# Antibody Fv swaps against a SpoVG family protein

The target is a SpoVG family protein from an unclassified Hydrogenobaculum.

Target sequence: MNVYIEKFYSFEVDYRNYRVLGYVDVKLENAVRLKYIKVLQNKLDNSVFLQMPTCKDSKKPFFELLDQNITEYIKQNVLKMLSENL

Starting Fv, numbered sequentially along each chain: VH: QVQLVESGGGVVQPGRSLRLSCAASGFTFSKADMHWVRQAPGKGLEWVAVITRNGNFKSYIESVKGRFTISRDNSKNTLYLQMNSLRVEDTAVYYCALDYEGSDEDSFNWGQGTLVTVSS VL: DVVMTQSPLSLAVTLGQPASISCRSTQSLVDIDGETYLNWFQQRPGQSPRRLIYKASKRASGVPDRFSGSESGTDFTLKISRVEAEDVGLYYCMQELQSPFTFGQGTKVEIK

A model of the two together, with the target as the first chain:
Amino acid sequence: MNVYIEKFYSFEVDYRNYRVLGYVDVKLENAVRLKYIKVLQNKLDNSVFLQMPTCKDSKKPFFELLDQNITEYIKQNVLKMLSENL
Amino acid sequence: QVQLVESGGGVVQPGRSLRLSCAASGFTFSKADMHWVRQAPGKGLEWVAVITRNGNFKSYIESVKGRFTISRDNSKNTLYLQMNSLRVEDTAVYYCALDYEGSDEDSFNWGQGTLVTVSS
Amino acid sequence: DVVMTQSPLSLAVTLGQPASISCRSTQSLVDIDGETYLNWFQQRPGQSPRRLIYKASKRASGVPDRFSGSESGTDFTLKISRVEAEDVGLYYCMQELQSPFTFGQGTKVEIK
């Protein structure tokens, strides 16, 4: 599956247990654009995880990434982009 | 029995430094995040800083960034606040507080406070 | 910053009567784990604070069951079902969702 990182919006906010690093837009198979995927960092071990955009009322995600290889690809590319801008 | 004892407060002139200590006992210190919270005389509570239980992350209110440093020594069960370039508006009772979120209980316990007075 | 606004700022209550304190946040305090990061603290005269309620509605260990907390959106309420003499003091709400953590202005509870 072709995964393309279209844009990363750097934006840091500190929450109790994690830091928001920003948001990412991705394109899948040159056919589907997923927007506003939140990129989070655990404050204890610095590991990165993603949160899909959620419905305001239900707090449920609008979509899920079922293939964890896509999730890992996004995480690694965002981490690379952040390290190159340091 | 959980115990938090602050020390190191006193009267100092503006621009000087103080180091506060918080001695902890009666719980596993390394399992708790630690906070400093202050209260100016006759005023409300103001959160100052937090440090994660492993010391990996620190956060401060904007007015103390670059002047105050929170730290901990888990081998000595002690929390610290290094306060540099003190200002009159830093005058307050300083409390340390533990913050533990467990699977079967949460705890948030305060010490008795130590008074810091910054005056000319 | 998340602003916490308490009302009333002062409250005089007859012993044995109920008391209610409100707190409002400028944004939702619900985190990704579904929990609401709102605390209530009590500070008796001359003492350090103690936690009464955490996660908006959960009573801390050792807190009498006359204290309860509730939430509705960004509005939070601490209730004391029957005020006792030992309940005199200052009460603060505090959000613990997002740094900087912030307190309300405090509510002074007195016996009239």

Every structure and binding effect described here is a computed prediction, not a measurement.

## CDR-L1

Swapping light Asp31 to Asn gives a mutant that ranks worse than the starting design. Asn keeps the hydrogen bond to target Tyr18 but no longer rests against that residue. The two side chains are similar in size, so the negative charge may matter.

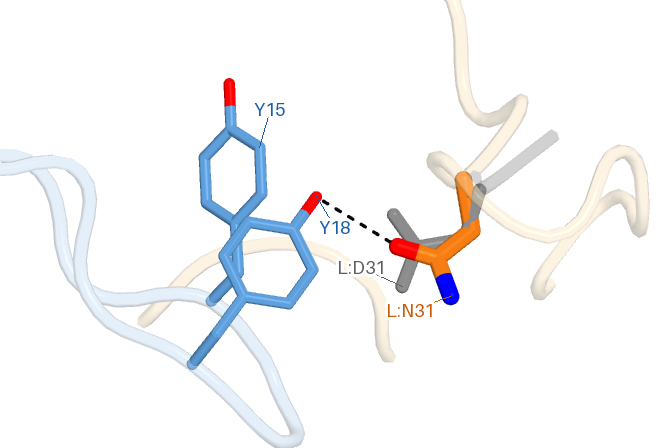
Light Asp31 to Asn near target Tyr15 and Tyr18, with the old side chain gray, the new one orange and target residues blue. Here and below, any dashes link polar atoms that lie close in one sampled model; only those that persist from model to model count as bonds in the text.

With light Asp31 to Thr, the modelled interface deteriorates sharply. The mutant cannot be placed reliably on the target, so its contacts are unknown. Thr is uncharged and branches close to the backbone, which may make it a poor substitute beside target Tyr18.

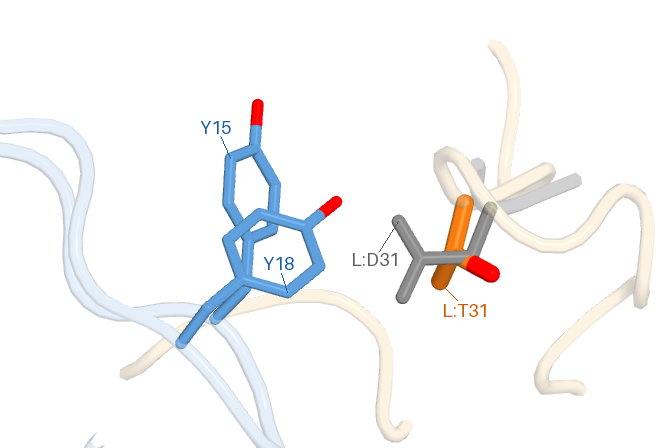
Light Asp31 to Thr near target Tyr15 and Tyr18.

Light Ser28 to Asp ranks better. Ser makes no lasting contact, whereas Asp forms a salt bridge with target Lys59, a loop residue. This added charge pair probably explains the gain, and the mutant becomes the current lead.

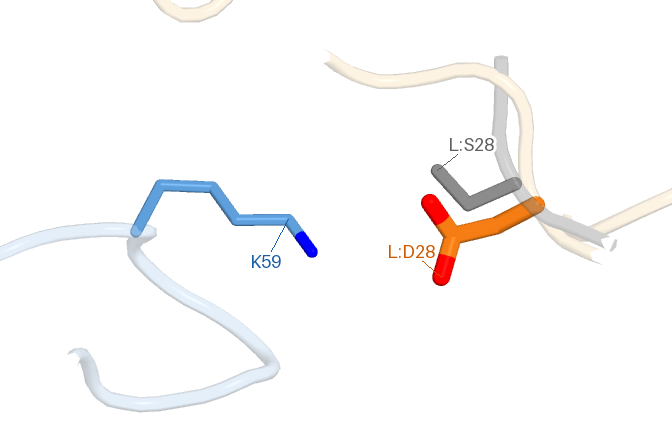
Light Ser28 to Asp near target Lys59.

## CDR-H2 and the light-chain loops

Heavy Asn54 to Asp and heavy Phe57 to Asp, both in CDR-H2, are together expected to hurt greatly. No dependable binding mode emerges. In the lead, Asn54 hydrogen-bonds to the backbone of target Leu44, and Phe57 lies against target Asp14, Arg19 and Lys43. Asp lacks both the amide donor and the ring, and may repel target Asp14, but the two effects cannot be separated.

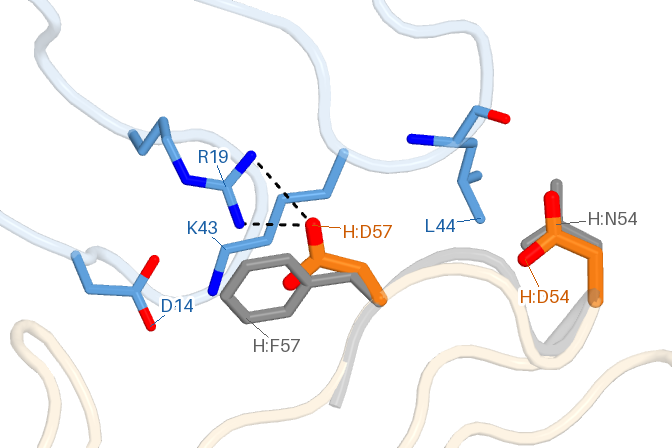
Heavy Asn54 to Asp and Phe57 to Asp near target Asp14, Arg19, Lys43 and Leu44.

The mutant combining light Asp28 to Phe with light Gln98 to Asp ranks far worse, and its position on the target is uncertain. Phe cannot form the salt bridge to target Lys59, while Asp puts a charge where Gln, in CDR-L3, touches hydrophobic target Val13. Either could be costly.

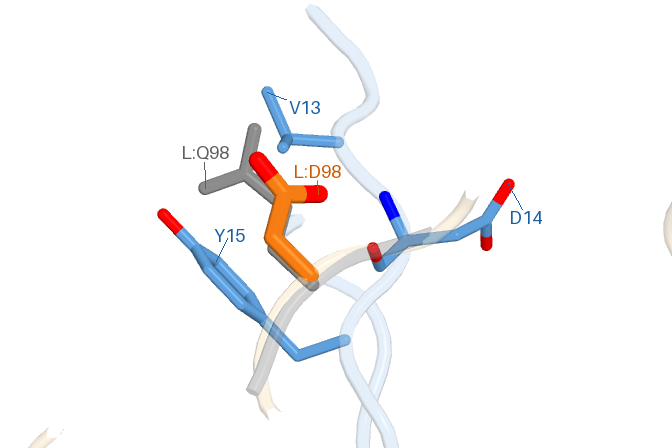
Light Gln98 to Asp near target Val13, Asp14 and Tyr15.

Light Ile32 to Asn leaves the ranking about the same. Ile, in CDR-L1, contacts target Tyr18, Phe49 and Gln51. Asn gives up Phe49 but adds a hydrogen bond to Gln51, and light Tyr37 gains one to target Asn17. Polar gains appear to offset lost hydrophobic contact, and the lead keeps Ile.

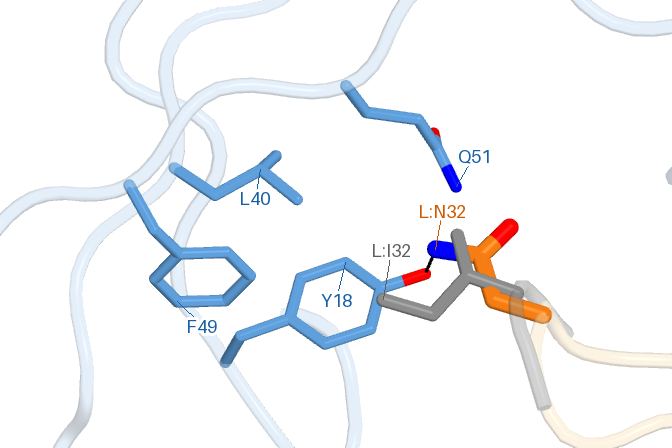
Light Ile32 to Asn near target Tyr18, Leu40, Phe49 and Gln51.

## Around target Arg16 and Lys43

When light Glu96 is swapped to Trp, the modelled interface deteriorates. This CDR-L3 Glu both lies against target Arg16 and forms a salt bridge with it. Trp retains only the packing, suggesting that a large ring cannot make up for the charge.

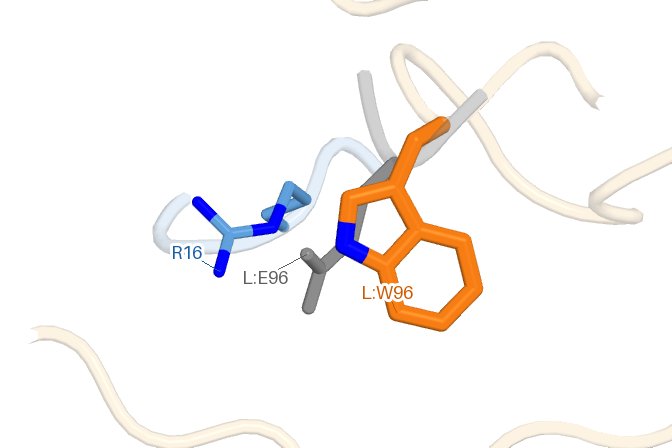
Light Glu96 to Trp near target Arg16.

Heavy Asp99 to Leu, paired with light Asp31 to Leu, ranks far worse. In CDR-H3, the salt bridge to target Arg16 dwindles to a glancing contact. Light Leu31 touches target Tyr15, Arg16 and Tyr18 but cannot hydrogen-bond to Tyr18, and heavy Asn56 loses its packing against target Leu44. Broader nonpolar contact seems not to repay the lost polar bonds.

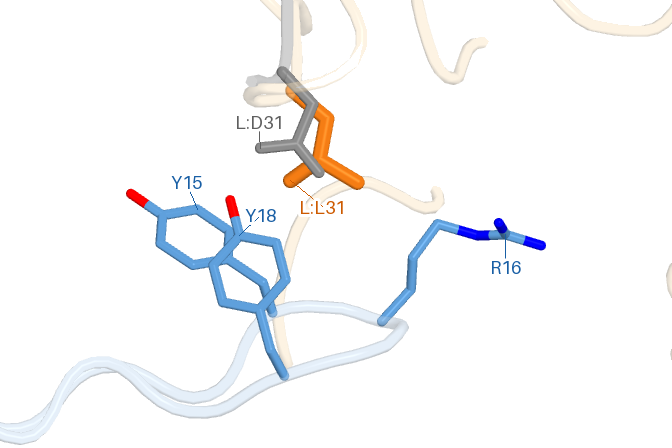
Light Asp31 to Leu near target Tyr15, Arg16 and Tyr18.

Heavy Thr52 to Ile with heavy Phe57 to Ile is expected to hurt badly. Ile52 adds target Lys43 to its Leu44 contact, while Ile57 loses touch with target Asp14. Heavy Ser59 gains a hydrogen bond to Asp14, but heavy Asn56 loses its bonds to target Asn46 and the Lys43 backbone, along with its Leu44 packing. The pair may unsettle the fit of CDR-H2.

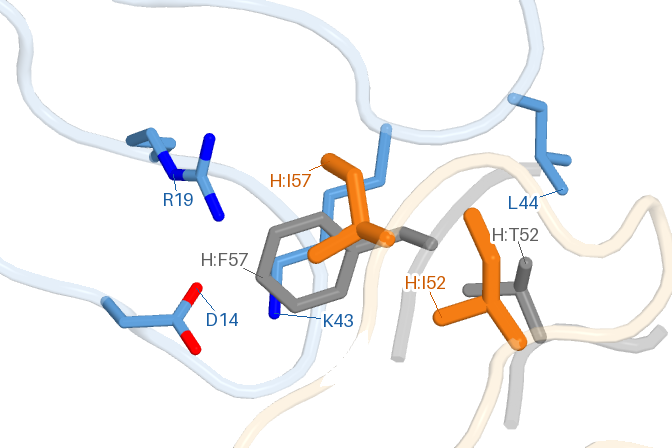
Heavy Thr52 to Ile and Phe57 to Ile near target Asp14, Arg19, Lys43 and Leu44.

After light Ser99 to Arg, in CDR-L3, the modelled interface deteriorates markedly. Arg keeps the backbone hydrogen bond to target Asp14, adds a salt bridge to it, and bonds to the backbone of target Tyr15 and Arg16. However, its positive charge sits near target Lys43, and heavy Asn56 loses the same contacts as in the previous mutant. Repulsion and disturbance of CDR-H2 plausibly outweigh the new bonds.

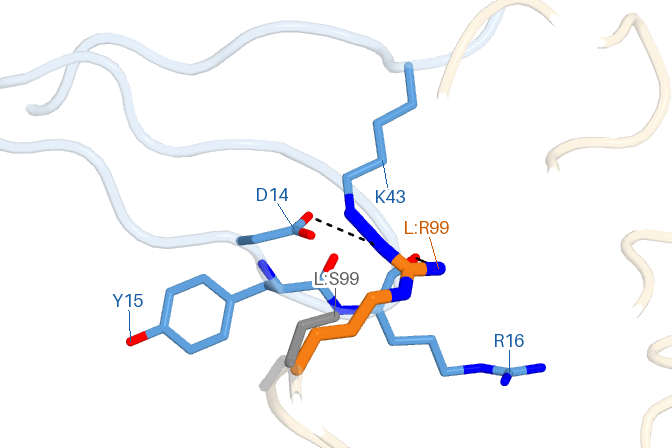
Light Ser99 to Arg near target Asp14, Tyr15, Arg16 and Lys43.

On its own, heavy Asp99 to Ile ranks worse. Like Leu before it, Ile only grazes target Arg16 where Asp forms a salt bridge. This single swap supports a role for the negative charge.

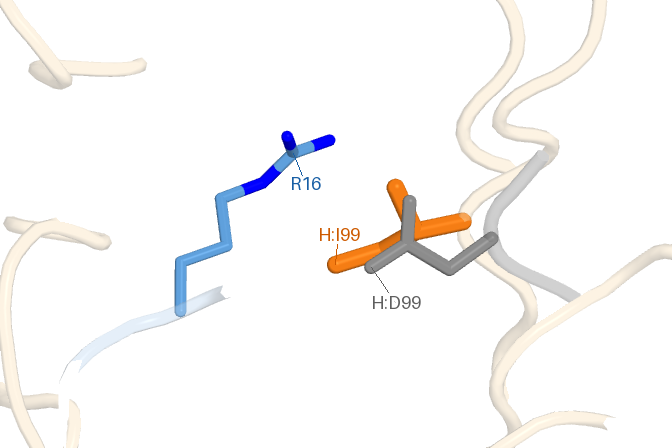
Heavy Asp99 to Ile near target Arg16.

## CDR-L3 and neighbouring loops

With light Leu97 to Phe and light Ser99 to Ile, the modelled interface improves. Phe keeps Leu's contact with target Tyr15 and its backbone hydrogen bond to target Arg16. Ile keeps the backbone bond to target Asp14 and also nestles against Asp14 and Tyr15, without the charge that Arg brought. Light Asp31 and Tyr37 gain hydrogen bonds to target Asn17. Fuller packing around Tyr15 may be responsible, though neither swap is tested alone. Both enter the current lead.

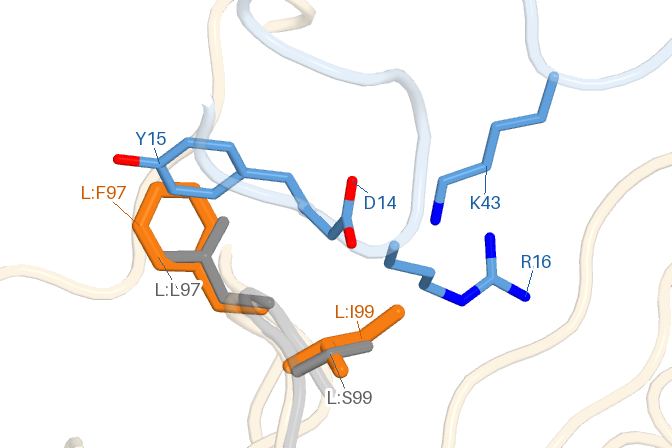
Light Leu97 to Phe and Ser99 to Ile near target Asp14, Tyr15, Arg16 and Lys43.

Light Glu96 to Gly is expected to hurt. Without a side chain, the position loses its salt bridge and nearly all contact with target Arg16. Gly and Trp differ greatly in size yet both rank below Glu, which points to the missing charge.

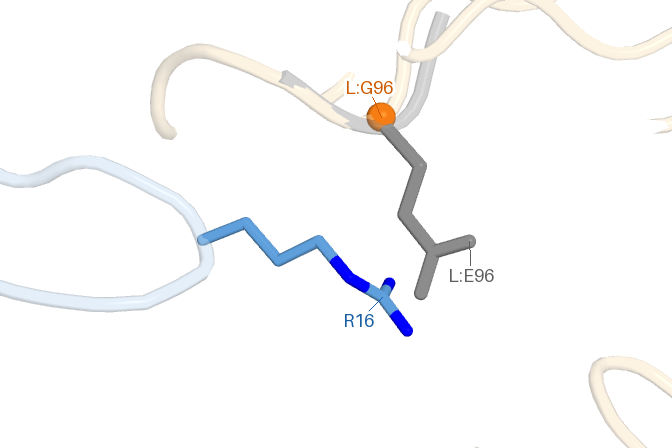
Light Glu96 to Gly near target Arg16.

The mutant carrying heavy Asn54 to Arg and light Phe101 to Tyr ranks worse. Arg still bonds to the backbone of target Leu44, but heavy positions 52, 54 and 56 all lose their packing there. Heavy Phe57 trades target Asp14 for Gln41. Light Tyr101 merely brushes target Tyr15 and Arg16, whereas Phe sits against Arg16. Looser packing at either site could explain the decline.

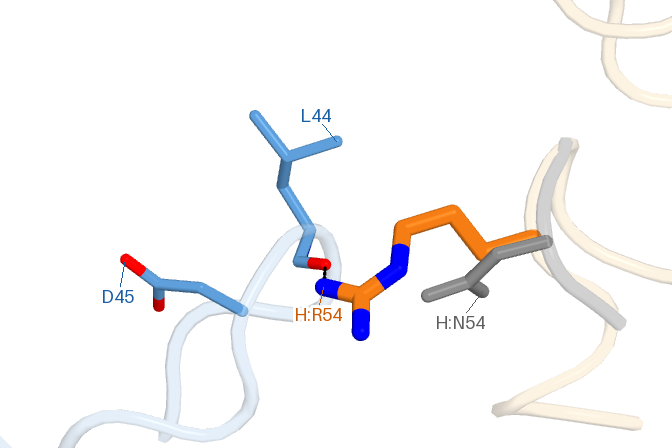
Heavy Asn54 to Arg near target Leu44 and Asp45.

Together, light Ile32 to Tyr and light Glu96 to Asp are expected to help. Tyr keeps the contacts with target Tyr18 and Gln51, extends to target Thr54 and hydrogen-bonds to target Lys38. The shorter Asp preserves both the salt bridge and the packing with target Arg16. The new contacts come from Tyr, but the gain belongs to the pair, and both swaps join the current lead.

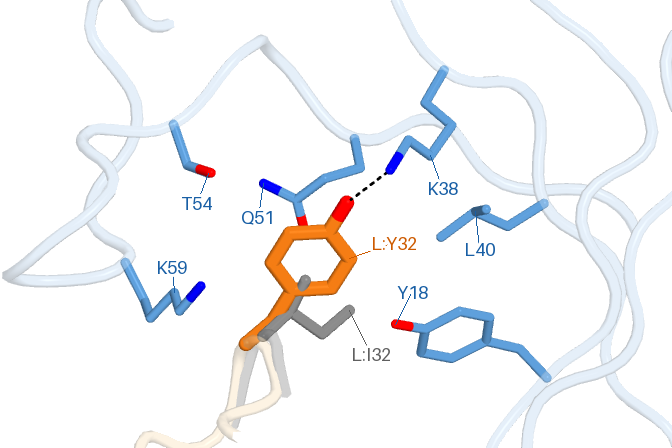
Light Ile32 to Tyr near target Tyr18, Lys38, Gln51 and Thr54.

Light Tyr37 to Ile with light Asp96 to Tyr ranks far worse. Tyr37, in CDR-L1, touches target Arg16 and hydrogen-bonds to target Asn17, while Ile makes no lasting contact. Tyr96 touches Arg16 but has no salt bridge. Light Asp31 also loses its bonds to target Asn17 and Tyr18, and heavy Asn56 exchanges its bond to target Asn46 for one to the Leu44 backbone. The polar network around Arg16 appears to unravel.

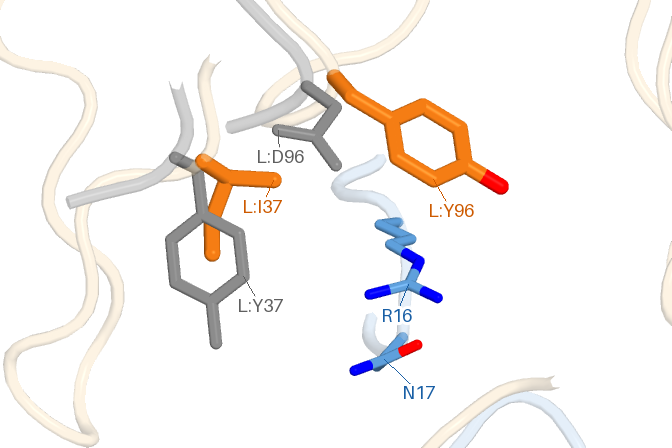
Light Tyr37 to Ile and Asp96 to Tyr near target Arg16 and Asn17.

For light Val30 to Pro with light Phe97 to Tyr, the modelled interface deteriorates. Tyr97 keeps the contacts of Phe, but Pro hardly reaches target Lys59, which Val lies against. Light Asp28 switches its salt bridge from target Lys59 to Lys56, and heavy Phe57 gains contact with target Arg19. Pro may reshape CDR-L1, although a cost from the added hydroxyl cannot be excluded.

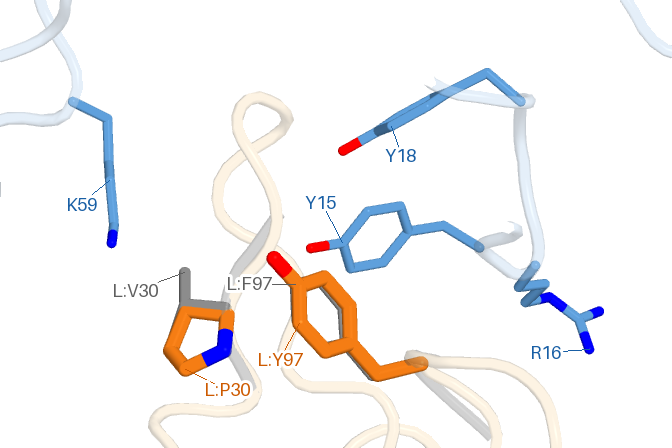
Light Val30 to Pro and Phe97 to Tyr near target Tyr15, Arg16, Tyr18 and Lys59.

## The whole interface

The best design carries light Ser28 to Asp, Ile32 to Tyr, Glu96 to Asp, Leu97 to Phe and Ser99 to Ile, with the heavy chain unchanged. It ranks far better than the start, and its interface is predicted with confidence.

Final Fv: VH: QVQLVESGGGVVQPGRSLRLSCAASGFTFSKADMHWVRQAPGKGLEWVAVITRNGNFKSYIESVKGRFTISRDNSKNTLYLQMNSLRVEDTAVYYCALDYEGSDEDSFNWGQGTLVTVSS VL: DVVMTQSPLSLAVTLGQPASISCRSTQDLVDYDGETYLNWFQQRPGQSPRRLIYKASKRASGVPDRFSGSESGTDFTLKISRVEAEDVGLYYCMQDFQIPFTFGQGTKVEIK

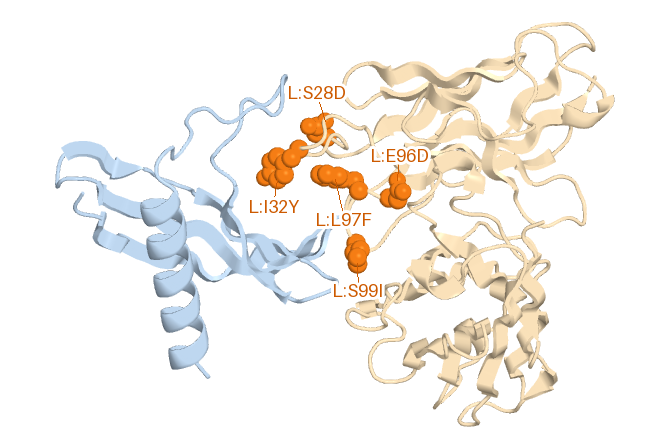
The final complex, with the target pale blue, the Fv pale orange and side chains that differ from the start as orange spheres.

The predictions favor surrounding target Arg16 with acids at heavy 99, heavy 101 and light 96, supported by the rings of light Tyr37 and Phe101. They favor Asp at light 31 beside target Asn17 and Tyr18, and Asp at light 28 for target Lys59. Hydrophobic Phe and Ile at light 97 and 99 together suit target Tyr15, while their backbones bond to target Arg16 and Asp14. Light 32 tolerates a polar side chain, and Tyr there reaches target Lys38 and Thr54.

The models also favor keeping heavy Thr52, Asn54, Asn56 and Phe57 against the target's Lys43 to Asn46 stretch, although the evidence comes from paired swaps and indirect contact losses. They argue against neutralizing light 31, light 96 or heavy 99, placing Arg at light 99 near target Lys43, or adding local contacts at the expense of the CDR-H2 fit.